# Substitutions in an antibody Fv modelled against a fatty-acid binding protein domain

The target was a protein from Didymodactylos carnosus containing a cytosolic fatty-acid binding protein domain, and the sequence used may cover just that domain. The site comprised a helical stretch, the loop after it and the neighboring β-strands.

Target sequence: MASSRDSEVEKLKGTWDYIDGENFDDFMKELVEFNETRADGAEVKGTITFSNGRWVHKAVDKDGKVAMVERYIDEKGQQQVVMTCGKVTAKRWYKRV

Starting Fv: VH: QVQLKQSGAELMKPGASVKISCKATGYTFTNYYMEWVKQRPGHGLEWIGEINPRRGRTNYNEKFKGKATLTADTSSNTAYMQLSSLTSEDSAVYYCAREEVDPDNPFQFGGLYFWGQGTSVTVSS VL: DIQLTQSPASLSASVGETVTITCRASGNEDLYIAWYQQKQGKSPQLLVYNIDSLADGVPSRFSGSGSGTQYSLKINSLQPEDFGNYYCQHYDFSSITFGGGTKLELK

Predicted starting complex, target first:
Amino acid sequence: MASSRDSEVEKLKGTWDYIDGENFDDFMKELVEFNETRADGAEVKGTITFSNGRWVHKAVDKDGKVAMVERYIDEKGQQQVVMTCGKVTAKRWYKRV
Amino acid sequence: QVQLKQSGAELMKPGASVKISCKATGYTFTNYYMEWVKQRPGHGLEWIGEINPRRGRTNYNEKFKGKATLTADTSSNTAYMQLSSLTSEDSAVYYCAREEVDPDNPFQFGGLYFWGQGTSVTVSS
Amino acid sequence: DIQLTQSPASLSASVGETVTITCRASGNEDLYIAWYQQKQGKSPQLLVYNIDSLADGVPSRFSGSGSGTQYSLKINSLQPEDFGNYYCQHYDFSSITFGGGTKLELK
Repeated sequence: MASSRDSEVEKLKGTWDYIDGENFDDFMKELVEFNETRADGAEVKGTITFSNGRWVHKAVDKDGKVAMVERYIDEKGQQQVVMTCGKVTAKRWYKRV
Repeated sequence: QVQLKQSGAELMKPGASVKISCKATGYTFTNYYMEWVKQRPGHGLEWIGEINPRRGRTNYNEKFKGKATLTADTSSNTAYMQLSSLTSEDSAVYYCAREEVDPDNPFQFGGLYFWGQGTSVTVSS
Repeated sequence: DIQLTQSPASLSASVGETVTITCRASGNEDLYIAWYQQKQGKSPQLLVYNIDSLADGVPSRFSGSGSGTQYSLKINSLQPEDFGNYYCQHYDFSSITFGGGTKLELK
């Protein structure tokens, strides 16, 4: 039987159509620099947590810079993907098909 | 939209050097690593190395250190690979390809989706 | 570096058959595996990334799977355009390694 956490994660699954996004190019600029600073020969592994309907993947490089991906379903039933690297935030959002 | 256009075929003599170009259009050149791949007939695909075009930082396959030199010119959005001291073993098709992130999890490798058309280098005796 | 062993090296099949190509890694878990198709005279085309994610425009008859050191590409109901070479690929954040390839030929 699935736990309540598994049931909330299941709401993120399925078929989703891309609606739009913003700031992804600025996020990629920061992400490419984040990738330059991670430990050689070992990925700085992130942690994945799920609480309050939000899936969060967080990674920290060797200099303490944070990169994060957060997923949740908003009040309109759309999936929001929020990506942060350093001080830059990008978003992509989807509708369920 | 995203396009990687490589320079034309090269016929070279042993001992010479050759420089191959890969011009990028349709995206922000400095936001993605560029990968280089060698393909000899009958030998499959072999990774040469990568470059961060904004920083100029490179990572090479050990087999290609001293053979290949990767550079990038951000004013022309063009990546370059120079091969030195050519031998018949360098006769191959060479590709550039853009590294992708997974758009739904940018910590994940998204593969090599956009490739150049390849540049044939032939080293004659 | 991780070595990738693809099998089989070549495979003959008919249109409509289902085939599976395998890729065995020399070690480690949590591998980033991608699959490519290459038709003669063309650049490689990405089919699958991150083990089981289909690239844009790839038909659903392609699927990837695997864990640990064993990974597979499955092609259901082969079509005439599926014949060619297939490569697996590993990524470890500092290097890229390709498998030796599998030639898929029309029987």

All structures and outcomes here were computed, and none was tested experimentally. Numbering runs sequentially along each chain. Binder residues are marked VH or VL, and unmarked residues belong to the target.

## Design 1: VH R57→I + VL D30→E

Substituting VH R57→I in CDR-H2 and VL D30→E in CDR-L1 came out ahead of the starting Fv in the prediction. Isoleucine gave up a salt bridge to target E36 but still packed against it. VL E30 made a backbone hydrogen bond with K45, where aspartate had no lasting contact, and VH Y33 gained packing on N35. Neither substitution could be credited alone, and both entered the running best.

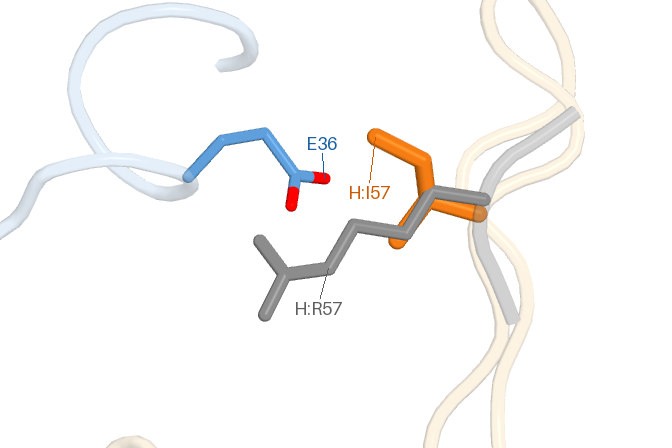
VH R57→I beside target E36, with the old side chain gray, the new one orange and target residues blue. Only one of the repeated predictions is pictured each time, with dashes for its possible hydrogen bonds; the text counts only contacts that most of the models share.

## Design 2: VH I57→T + VH P103→Y

VH I57→T with VH P103→Y, in CDR-H3, was computed to be unfavorable against the running best. Threonine hydrogen-bonded to E36, and tyrosine packed on F24 and R92, where proline had only grazed R92. However, VH Y33 lost its packing on N35, and VH N105 its hydrogen bond to H57. Replacing a rigid proline may have unsettled the loop.

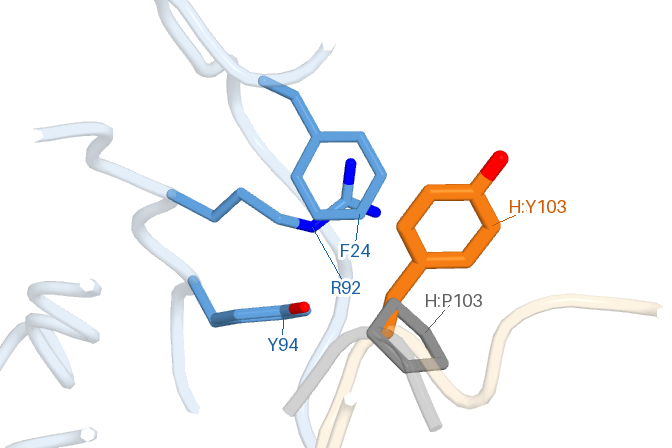
VH P103→Y with target F24, R92 and Y94.

## Design 3: VH I57→K + VH V101→L

Combining VH I57→K with VH V101→L in CDR-H3 came out far behind in the prediction. Lysine packed on E36 without forming a salt bridge. Leucine kept valine's contact with M28 and reached F24, but VH D104 lost its backbone hydrogen bond to R71, and packing on N35 and E36 thinned. The larger side chain may have displaced its neighbors.

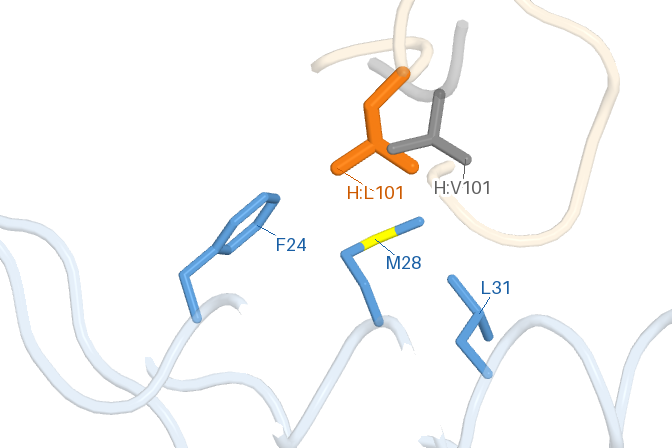
VH V101→L among target F24, M28 and L31.

## Design 4: VH R55→N

On its own, VH R55→N in CDR-H2 was computed to be strongly unfavorable. Arginine had packed on E33 and formed a salt bridge with it, whereas the variant could not be placed reliably on the target. Short, neutral asparagine probably lacked the reach and charge that this acidic part of the helix called for.

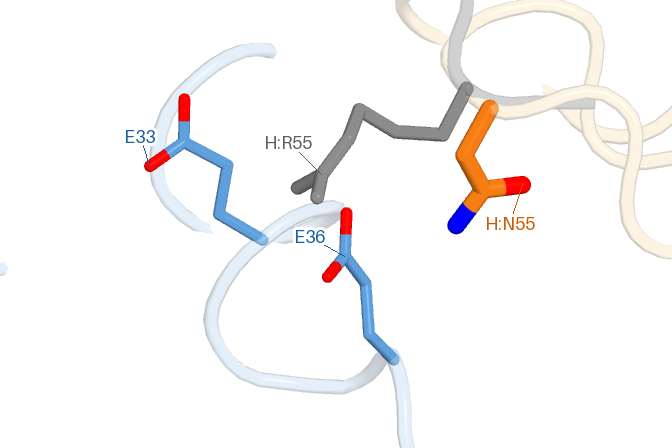
VH R55→N near target E33 and E36.

## Design 5: VH N52→Y + VL Y32→D

With VH N52→Y in CDR-H2 and VL Y32→D in CDR-L1, the design fell far behind in the prediction and had no dependable binding arrangement. VH N52 had packed on and hydrogen-bonded to E36, while VL Y32 only brushed K45. A bulky ring may not have fitted the asparagine's place, though the two effects were not separated.

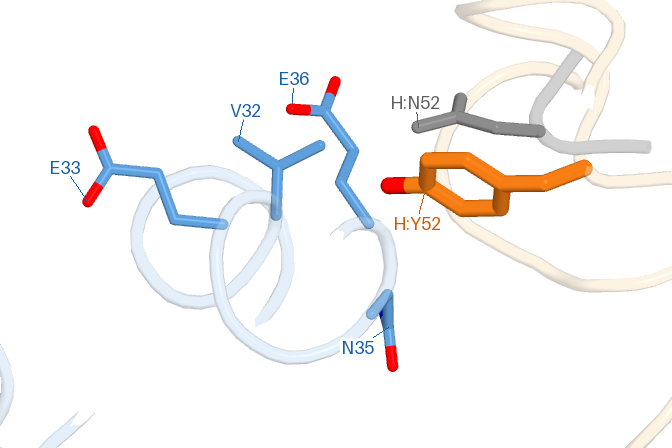
VH N52→Y with target V32, E33, N35 and E36.

## Design 6: VH Y33→N + VL L31→V

VH Y33→N in CDR-H1 plus VL L31→V in CDR-L1 came out behind in the prediction. Tyrosine had covered V32, N35 and E36 and hydrogen-bonded to E36, while leucine had just touched K45. Neither smaller replacement held a contact. VH R54 gained a salt bridge to E36, apparently too little to offset the losses.

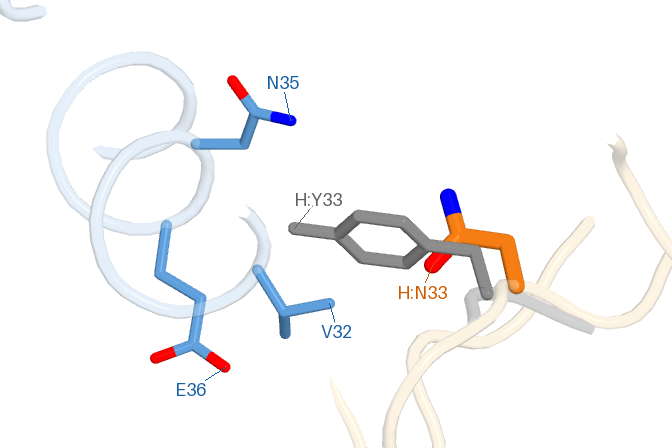
VH Y33→N facing target V32, N35 and E36.

## Design 7: VH Y32→E + VH R54→Y

The pair VH Y32→E and VH R54→Y, in CDR-H1 and CDR-H2, was computed to be highly unfavorable, leaving the complex poorly defined. VH Y32 had packed on M28, a poor partner for a carboxylate. VH R54 had lain against K29 and made a salt bridge with E33, which tyrosine could not reproduce. Either loss might have been responsible.

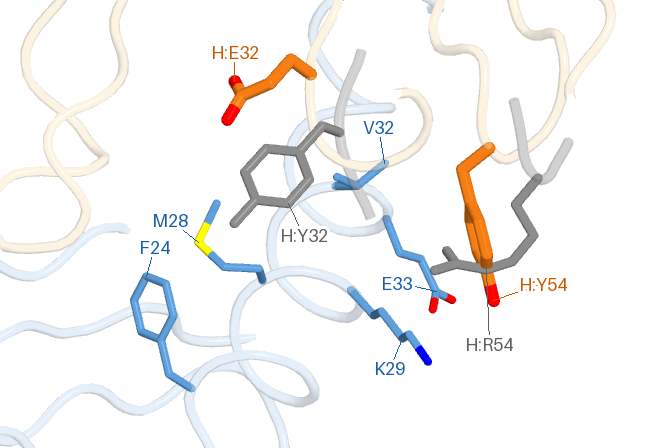
VH R54→Y and VH Y32→E with target F24, M28, K29, V32 and E33.

## Design 8: VH D104→S + VL F93→Y

VH D104→S in CDR-H3 and VL F93→Y in CDR-L3 together came out well behind in the prediction. Aspartate had made a hydrogen bond to Y94 and a backbone one with R71, whereas serine only skimmed V69, R71 and V81. Phenylalanine's packing on R38, V44 and K45 became glancing contact with R38 and E43. VH Y33 also lost its hold on V32 and N35 and its hydrogen bond to E36, suggesting a wider shift.

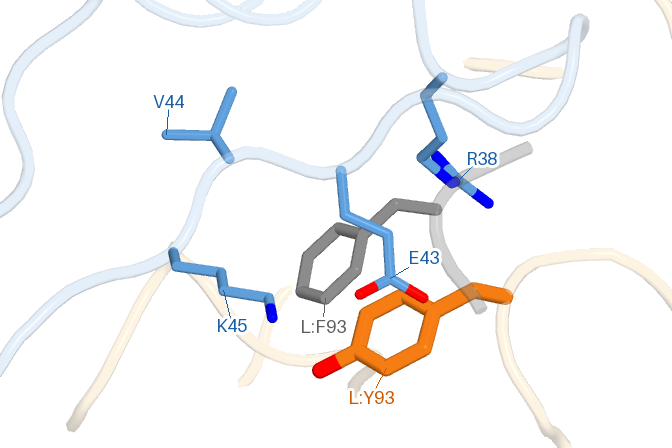
VL F93→Y with target R38, E43, V44 and K45.

## Design 9: VH D104→N + VH F107→K

Two CDR-H3 substitutions, VH D104→N + VH F107→K, were computed to be very unfavorable and gave no trustworthy placement. Phenylalanine had nestled against L31, H57, A67, M68 and V69, a largely nonpolar surface where burying a charge would be costly. The amide at VH 104 also removed a negative charge near R71, which may have contributed.

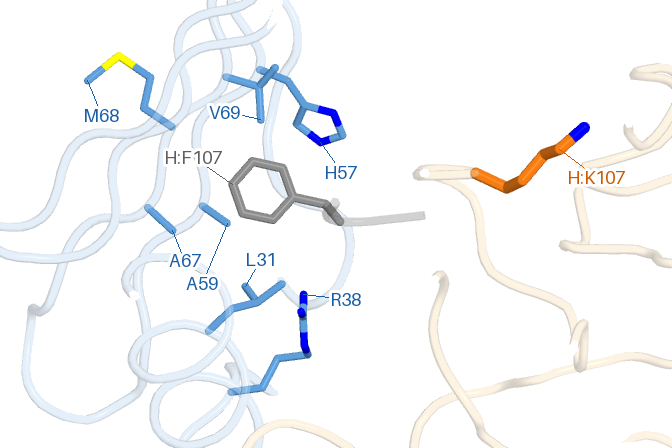
VH F107→K laid onto the earlier design's pose, among target L31, H57, A67, M68 and V69.

## Design 10: VH R54→E + VH I57→L

In CDR-H2, VH R54→E + VH I57→L came out far behind in the prediction, with the Fv's position uncertain. Leucine was a conservative replacement for the isoleucine against E36. The charge reversal seemed the likelier cause, since it would turn the salt bridge with E33 into a repulsion.

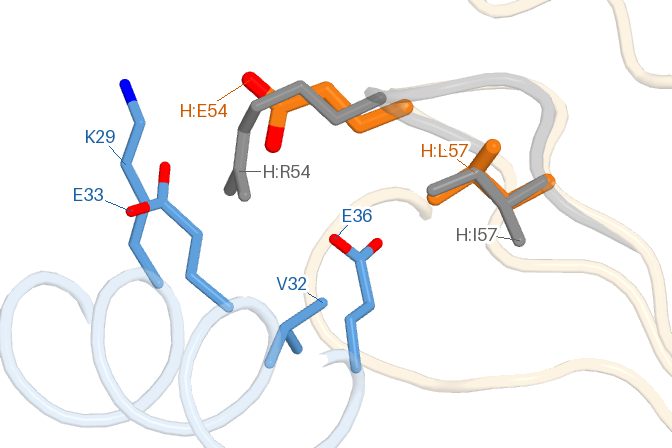
VH R54→E and VH I57→L with target K29, V32, E33 and E36.

## Design 11: VH N52→D

The single substitution VH N52→D was computed to be strongly unfavorable, and no convincing complex emerged. Aspartate matches asparagine in size but lacks its side-chain hydrogen-bond donor. It probably both removed the bond to E36 and set like charges together.

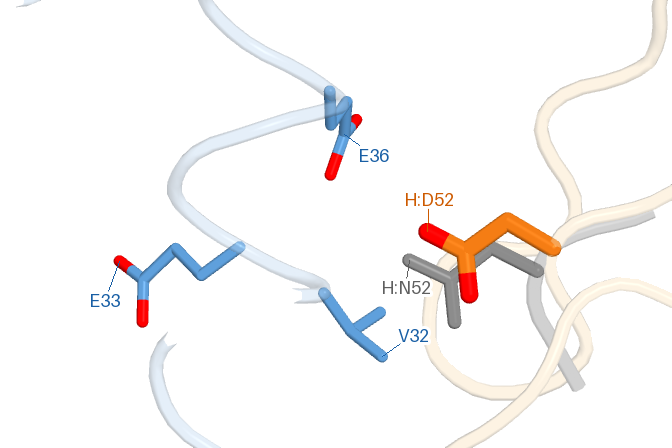
VH N52→D beside target V32, E33 and E36.

## Design 12: VH Y33→N + VH F107→D

Pairing VH Y33→N with VH F107→D left the design far behind in the prediction, without a settled orientation. One ring had covered V32, N35 and E36, and the other the surface around L31 and V69. The setback exceeded that of design 6, which shared VH Y33→N, consistent with an added penalty for charge at VH 107.

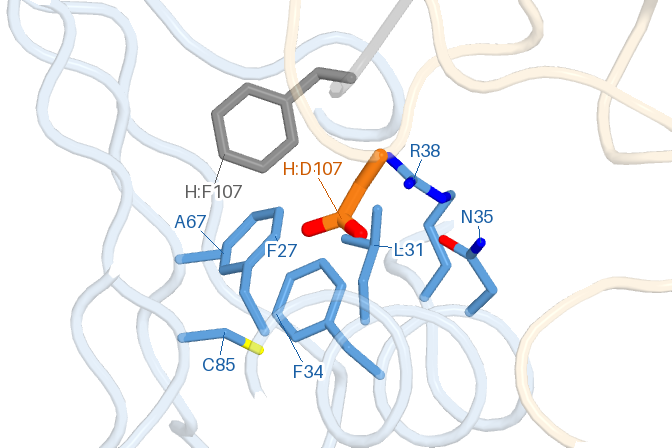
VH F107→D laid onto the earlier design's pose, near target F27, L31, R38 and A67.

## Design 13: VH F107→I

VH F107→I alone was computed to be favorable and joined the running best. Isoleucine retained L31, H57 and V69, traded A67 and M68 for K58, and added a backbone hydrogen bond with R38. Nearby, VH D104 gained a salt bridge to R92 and VH P103 packed on F24, although some packing on E36 was lost. A smaller, still hydrophobic side chain may have let CDR-H3 seat better.

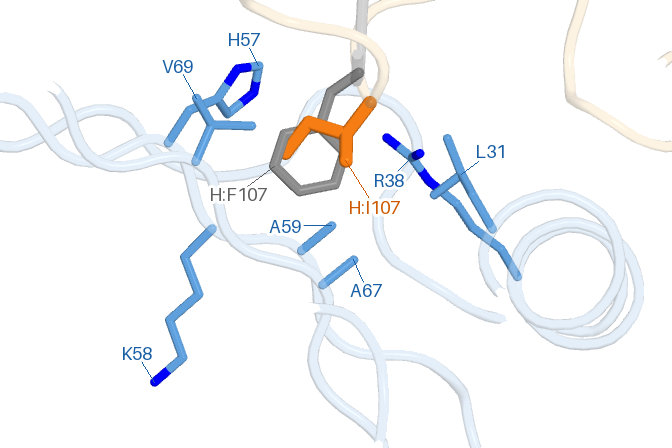
VH F107→I among target L31, R38, H57, K58 and V69.

## Design 14: VH Y32→L

In CDR-H1, VH Y32→L came out far behind the new running best in the prediction. Leucine failed to keep tyrosine's packing on M28. VH T28 and VH N31 also lost hydrogen bonds to D25, and new salt bridges to R38 and E36 did not compensate. Hydrophobicity alone seemed insufficient, and the ring may have helped position the loop.

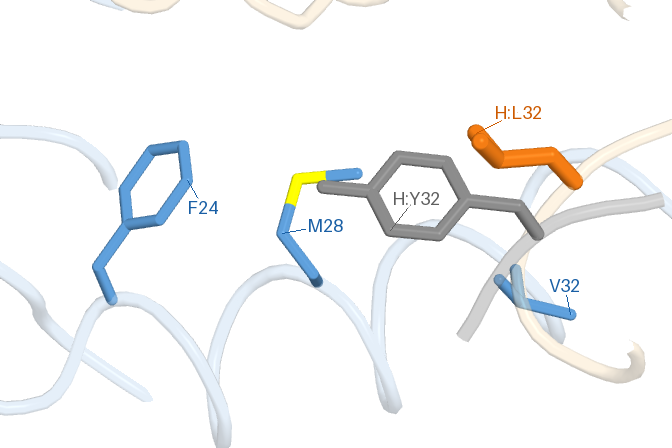
VH Y32→L with target F24, M28 and V32.

## Design 15: VH I57→R + VL S53→N

VH I57→R with VL S53→N in CDR-L2 came out ahead in the prediction, and both were kept. Isoleucine had by then nearly lost touch with E36, and arginine restored both packing and the salt bridge. VH N52 gained a hydrogen bond to E33, and VL Y32 packed on K45. Neither residue at VL 53 held a target contact, so the contacts did not explain any part it played. The reversal also suggested that design 1 need not have owed its gain to isoleucine.

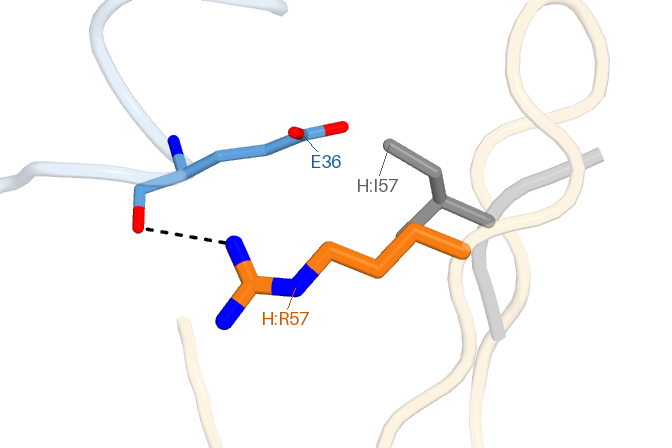
VH I57→R beside target E36.

## What the predictions favored

Design 15 was the best overall, far ahead of the start in the prediction and with a confidently modelled interface. It differed from the start by VH F107→I + VL D30→E + VL S53→N.

Its sequence: VH: QVQLKQSGAELMKPGASVKISCKATGYTFTNYYMEWVKQRPGHGLEWIGEINPRRGRTNYNEKFKGKATLTADTSSNTAYMQLSSLTSEDSAVYYCAREEVDPDNPIQFGGLYFWGQGTSVTVSS VL: DIQLTQSPASLSASVGETVTITCRASGNEELYIAWYQQKQGKSPQLLVYNIDNLADGVPSRFSGSGSGTQYSLKINSLQPEDFGNYYCQHYDFSSITFGGGTKLELK

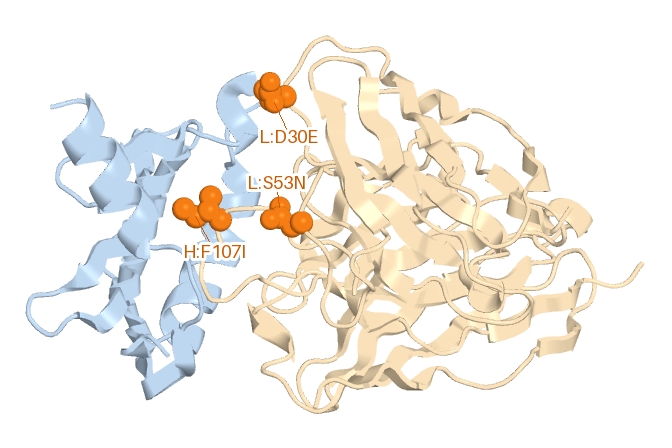
The whole final complex, with the target pale blue, the binder pale orange and side chains that differ from the start as orange spheres.

Against acidic E33 and E36, the predictions favored positive charge and hydrogen-bond donors: arginine at VH 55, asparagine at VH 52 and, on evidence from paired substitutions, arginine at VH 54. VH 57 was less decisive, with arginine and isoleucine each appearing in an improved design. Tyrosine suited VH 32 against M28 and apparently VH 33 against V32 and E36.

On the strands, the predictions favored a branched hydrophobic residue at VH 107, against H57 and V69. The best design also kept VH P106 on F27 and M83, VH D104 paired with R92 and Y94, and VL F93 on R38.

They argued against acids facing E33 or E36, against losing the CDR-H1 rings and, less directly, against charge at VH 107 or extra bulk at VH 52, VH 101 and VH 103. New contacts did not reliably help when established ones were lost.